# Side-chain replacements in a minibinder against a Streptomyces allene oxide cyclase barrel-like protein

The surface covered by the binder consisted mostly of β-strands, with adjoining loops and a small part of a helix, and it mixed nonpolar, polar and charged side chains. It belonged to an allene oxide cyclase barrel-like domain-containing protein from Streptomyces.

Target sequence: MKETPVTPTRVTPRPPATFTLTGTFELTDGVVGDDAGGCKGGDGYDDIFEGTAVTVYDAAGTVVATGYLGDSTREGGTCRFSVSVGGVPTGRGFYKVEVSHRGTVQLTEAQARAGLFGASLG

Starting minibinder, 88 residues: GPPPRLVTATVTMIDKDGKTYTLTVEIDANNSTLFDIAERALEAFLKKHKIKSLEKNQLVLIEFRSKDGVRRPSFRGDGDKPTLLVHI

All structures and binding outcomes described here were predicted by computation, and none was measured. Each candidate carried one replacement in the binder and was compared with the reference, the best design up to that point. The first reference was the starting design, which could not be placed reliably on the target.

## 1. I to M at position 88

Replacing I with M at the binder's C-terminus was predicted to be damaging. A branched nonpolar side chain became a more flexible one, but neither design had a dependable pose, so no contact could account for the result.

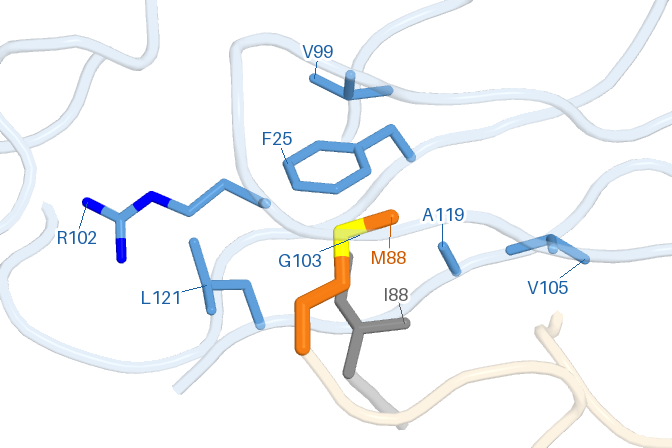
I to M at position 88, with the old side chain in gray, the new one in orange and target residues, including R102, A119 and L121, in blue. In every panel, a dashed line is a polar contact in that particular model; a bond that most other predictions lack is treated as absent in the text.

## 2. V to E at position 86

V to E at position 86, in the binder's fifth strand, was also predicted to be damaging. It put a negative charge in place of a small hydrophobic group. The binding mode was uncertain both before and after the change.

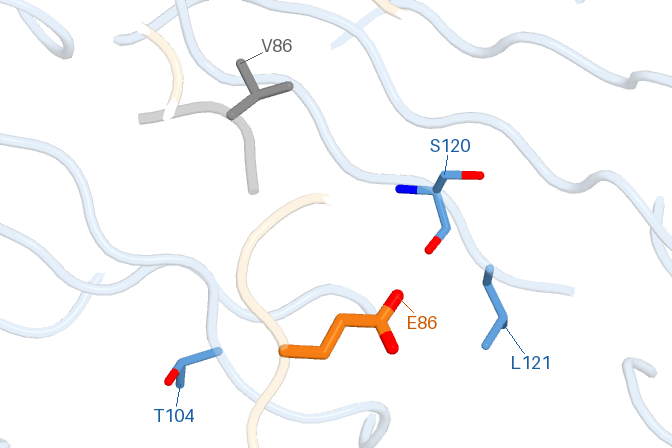
V to E at position 86 near target T104, S120 and L121, with the old binder laid onto the new pose.

## 3. T to I at position 83

The prediction for T to I at position 83 was a damaging one. This fifth-strand replacement kept the β-branching that suits a strand and removed a hydroxyl group, but it yielded no trustworthy interface to interpret.

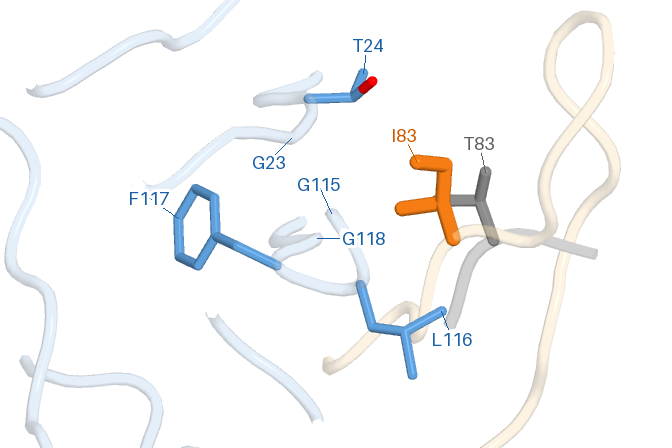
T to I at position 83, with target residues including T24, L116, F117 and G118.

## 4. L to Y at position 85

Exchanging L for Y at position 85 was predicted to be damaging. The larger, aromatic side chain on the fifth strand left the binder without a well-defined position on the target.

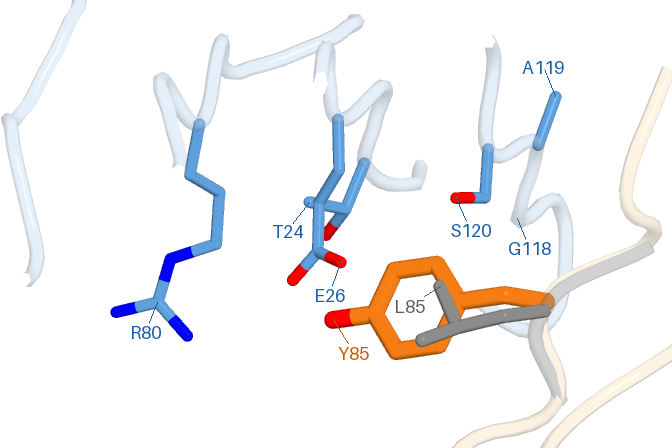
L to Y at position 85, with target residues including T24, E26, R80 and A119.

## 5. R to Q at position 76

In the fourth strand, R to Q at position 76 was computed to be damaging. The side chain stayed polar but lost length and its positive charge. Neither model was certain enough to identify a partner for it.

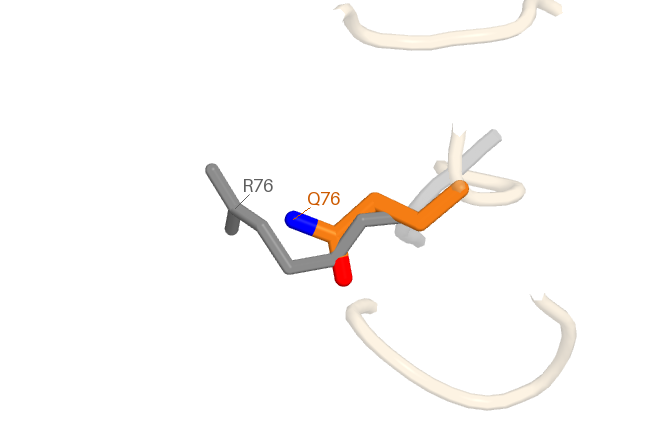
R to Q at position 76, with the old binder laid onto the new pose and no target residue close enough to draw.

## 6. L to F at position 85

L to F at position 85 was predicted to be damaging, as Y had been. Since F lacks the hydroxyl of Y, the ring's bulk or shape may have been the shared problem, although no reliable contacts supported that inference.

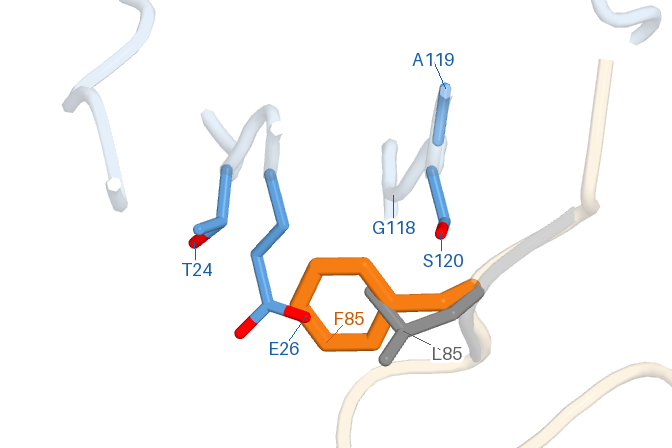
L to F at position 85, with target T24, E26, G118, A119 and S120.

## 7. T to R at position 33

A damaging effect was predicted for T to R at position 33. A short, hydroxyl-bearing loop residue became long and positively charged, and the binder's placement remained unresolved.

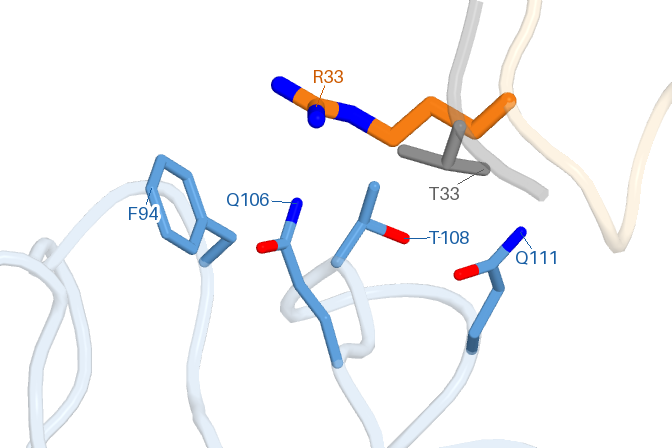
T to R at position 33, with target F94, Q106, T108 and Q111.

## 8. R to G at position 76

R to G at position 76 was predicted to be damaging. G removes the side chain and generally destabilizes strands. It shared the loss of positive charge with Q, a possible common cause that the uncertain poses could not confirm.

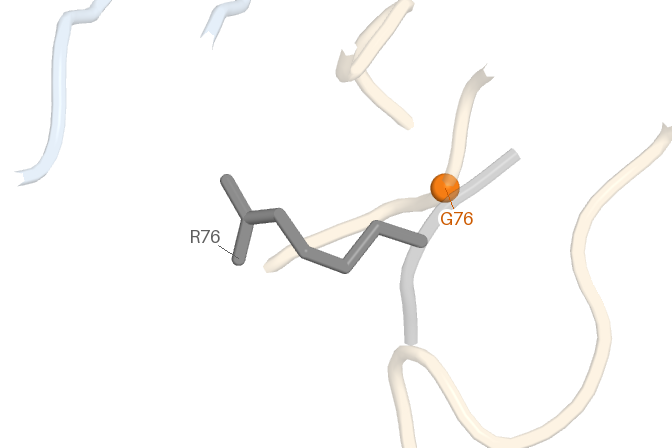
R to G at position 76, with the old binder laid onto the new pose and no target residue within drawing range.

## 9. K to F at position 81

The candidate with K to F at position 81 carried a change predicted to be damaging. A charged loop residue became aromatic and hydrophobic, with no credible contacts on either side of the comparison to explain the effect.

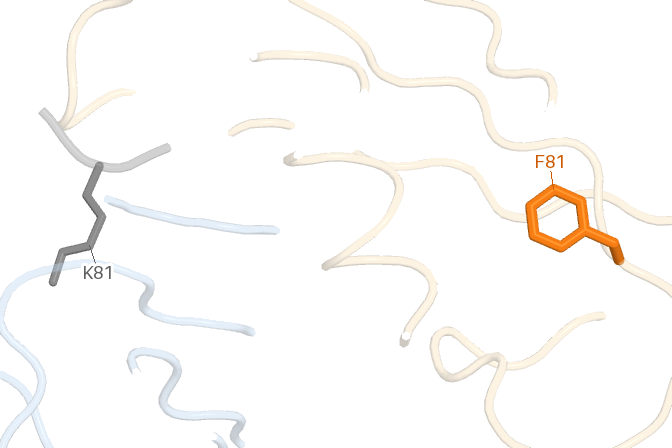
K to F at position 81, with the old binder laid onto the new pose and no target residue near enough to show.

## 10. H to N at position 87

H to N at position 87, in the fifth strand, was modelled as damaging. Trading the imidazole ring for a smaller amide did not settle the binder on the target, and the starting design remained the reference.

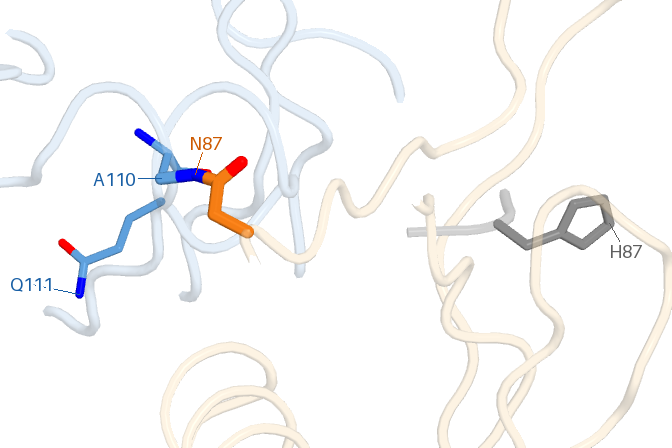
H to N at position 87 near target A110 and Q111, with the old binder laid onto the new pose.

## 11. V to Q at position 86

V to Q at position 86 was predicted to be strongly advantageous, and this candidate became the reference. The previously uncertain binder now took up a defined pose. Its Q86 lay against target V105 and formed backbone-to-backbone hydrogen bonds with target G118 and S120, as expected when two strands pair.

Those bonds do not require a particular side chain, so Q probably helped indirectly. It reaches farther than V and, unlike the similarly sized E of candidate 2, brings no charge to the nonpolar V105. Length combined with neutrality would fit all three residues.

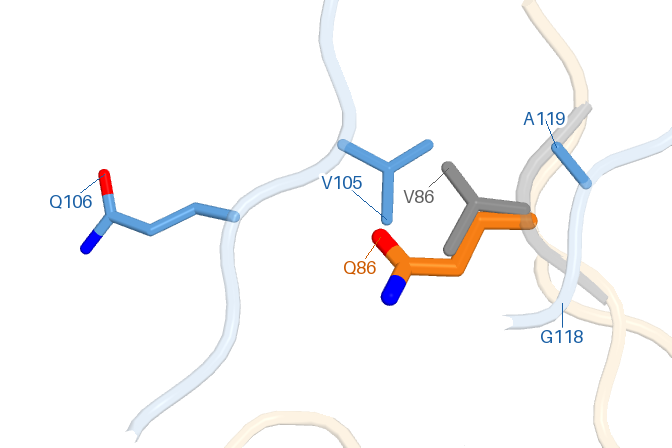
V to Q at position 86, with target V105, Q106, G118 and A119.

## 12. L to Y at position 84

On the reference carrying Q86, L to Y at position 84 was predicted to be severely damaging. Binder L84, in the fifth strand, had only grazed target G118, yet with Y the defined pose was lost. So slight a contact did not explain so large an effect.

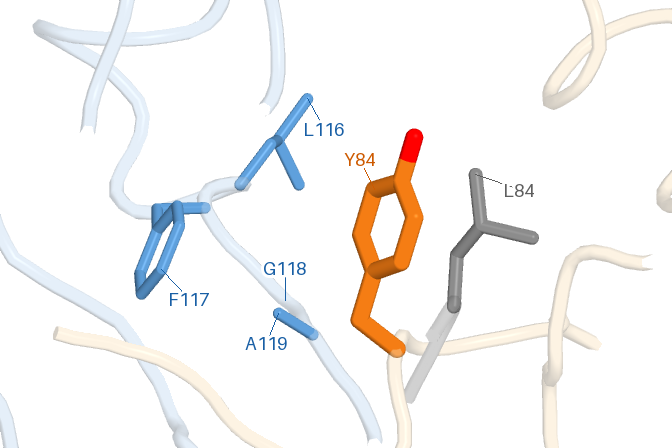
L to Y at position 84 near target L116, F117, G118 and A119, with the variant laid onto the earlier design's pose.

## 13. R to H at position 76

A strongly damaging effect was predicted for R to H at position 76. Binder R76 had rested against target E26 and formed a salt bridge with it, whereas the H76 candidate could not be placed reliably. H is shorter and mostly uncharged at neutral pH, so it probably could not maintain the ion pair. The earlier Q and G replacements had removed the same charge.

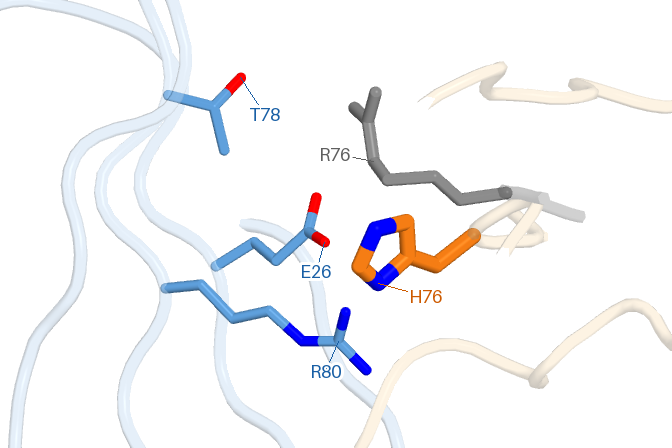
R to H at position 76 near target E26, T78 and R80, with the variant laid onto the earlier design's pose.

## 14. P to A at position 73

P to A at position 73 was predicted to be advantageous and was carried forward alongside Q86. Neither residue at this fourth-strand position made a persistent contact with the target. Elsewhere, binder D36 gained a hydrogen bond to target Q111, while packing was lost between binder F35 and target L107 and between binder R76 and target E26.

The benefit was presumably indirect. P restricts the backbone and lacks the amide hydrogen used in sheet bonding, so A may have allowed a more regular strand and a small adjustment of the interface.

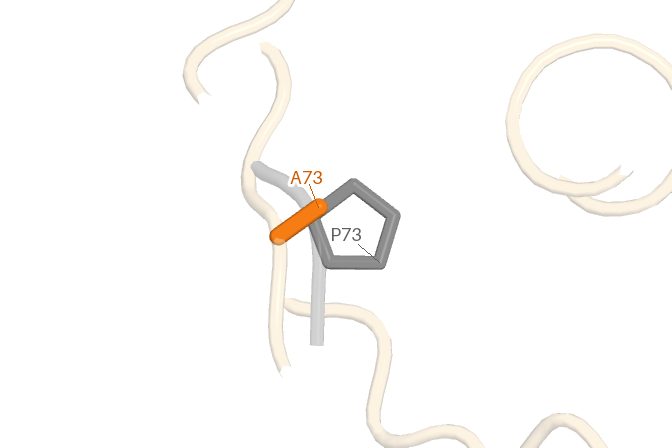
P to A at position 73, with no target residue close enough to draw.

## 15. L to K at position 85

Replacing L with K at position 85 was predicted to be highly damaging. Binder L85 had nestled against target E26, G118 and A119, and with K no dependable pose remained. The nearby negative charge of E26 was evidently not enough to favor a positive side chain. Together with the earlier Y and F results, this suggested a site suited to a medium-sized aliphatic group.

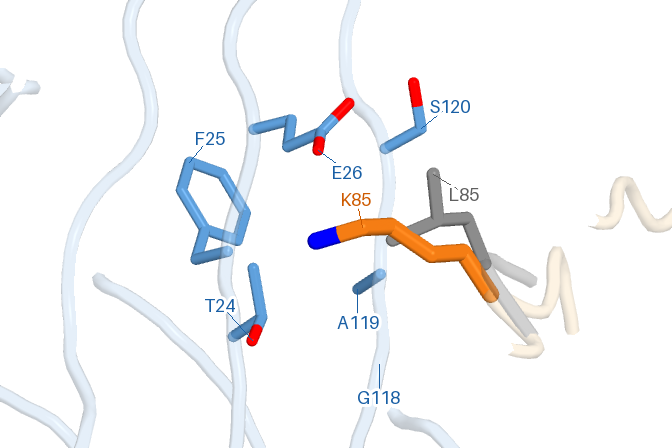
L to K at position 85 near target residues including E26, G118 and A119, with the variant laid onto the earlier design's pose.

## 16. L to Y at position 84, in the presence of A73

This time, L to Y at position 84 was predicted to be strongly advantageous, and the candidate became the reference. Binder L84 had made marginal contact with target G118, and Y84 lightly brushed both L116 and G118. The clearer gains lay elsewhere: binder T33 now packed against target L107 and hydrogen-bonded to Q111, and binder I88 met target A119.

The ring may therefore have helped by adjusting how the whole binder was seated. This candidate differed from candidate 12 only at position 73, so the predicted value of Y84 depended on having A there in place of P.

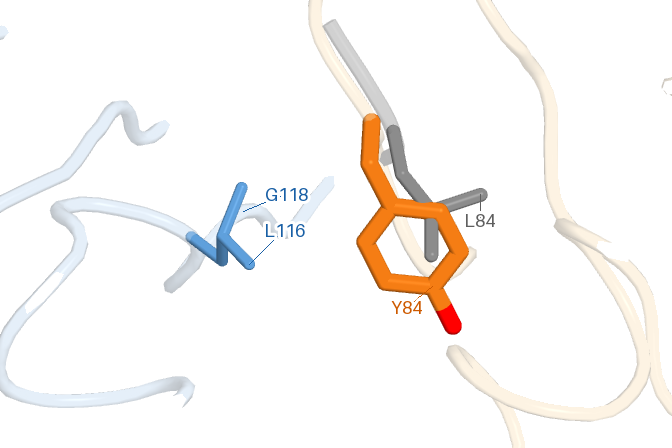
L to Y at position 84, with target L116 and G118.

## 17. I to Y at position 88

I to Y at position 88 was computed to be severely damaging. Binder I88 had packed against target R102, A119 and L121 and shared a backbone hydrogen bond with S120. Y88 kept these interactions and added packing with target F25, G103 and S120, while binder H87 also came against S120.

The broader contact did not explain the outcome. Because M had also been disfavored here, albeit in the starting design, the compact branched shape of I may have fitted better than a longer side chain.

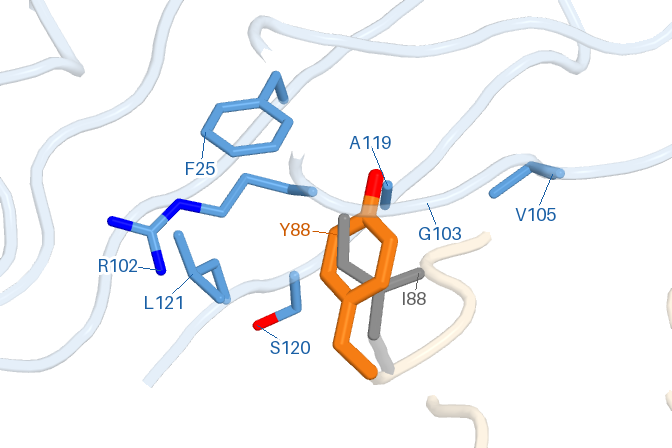
I to Y at position 88, with target residues including F25, R102, G103, A119, S120 and L121.

## 18. N to Y at position 57

For N to Y at position 57, in the third strand, the predicted effect was strongly damaging. Binder N57 had only just reached target E75, and Y57 found no lasting partner. The pose shifted, separating binder T33 from target L107 and binder I88 from target A119 and L121. A bulky group at the periphery thus appeared to disturb packing elsewhere in the interface.

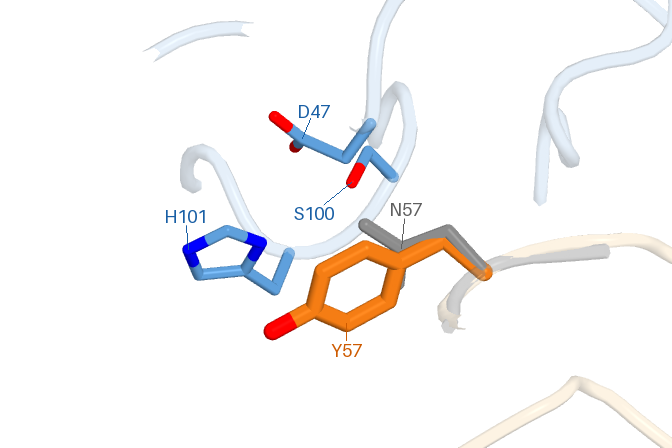
N to Y at position 57 near target D47, S100 and H101, with the old binder laid onto the new pose.

## 19. F to Y at position 35

F to Y at position 35, in the binder's first helix, was predicted to be tolerated, with essentially no change, and the reference kept F. Both rings lay against target Q111 and L116. The added hydroxyl made no new interaction, which suggested that the ring supplied the useful contact.

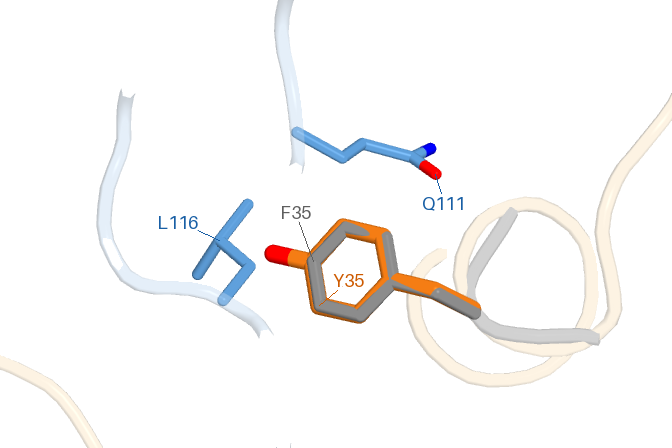
F to Y at position 35, with target Q111 and L116.

## The best design and the preferences of the target

Candidate 16 was the best design overall. It combined V to Q at position 86, P to A at position 73 and L to Y at position 84, and it was predicted to be far better than the starting design, with a confidently modelled interface.

Final sequence: GPPPRLVTATVTMIDKDGKTYTLTVEIDANNSTLFDIAERALEAFLKKHKIKSLEKNQLVLIEFRSKDGVRRASFRGDGDKPTYLQHI

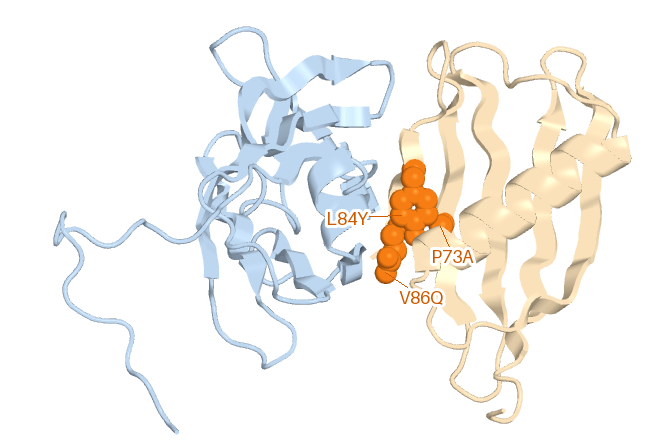
The whole final complex, with the target in pale blue, the binder in pale orange and the side chains that differ from the start as orange spheres.

The predictions favored a binder whose C-terminal segment paired with the target strand containing G118 and S120, through the backbones of binder Q86 and I88. Along that segment they preferred aliphatic L85 against target E26, G118 and A119, neutral Q86 against target V105, and branched I88 against target R102, A119 and L121.

Two other regions supported this pairing. A long, positive side chain at binder position 76 formed the salt bridge with target E26, despite the like charge of target R80 nearby. Around target Q111, binder T33 and D36 supplied hydrogen bonds, T33 also packed against target Q106 and L107, and either F or Y at binder position 35 covered target Q111 and L116. Binder A73 and Y84 were favored with little or no direct contact, and Y84 only once A73 was present.

The predictions disfavored E at binder position 86, K or an aromatic ring at 85, M or Y at 88, loss of the positive charge at 76, and a bulky ring at 57. R at 33, F at 81, I at 83 and N at 87 were also disfavored, although, like all the early replacements, they were judged without a reliable pose. Overall, the models favored side chains that preserved the strand pairing and the seating of the binder over those that merely touched more of the target.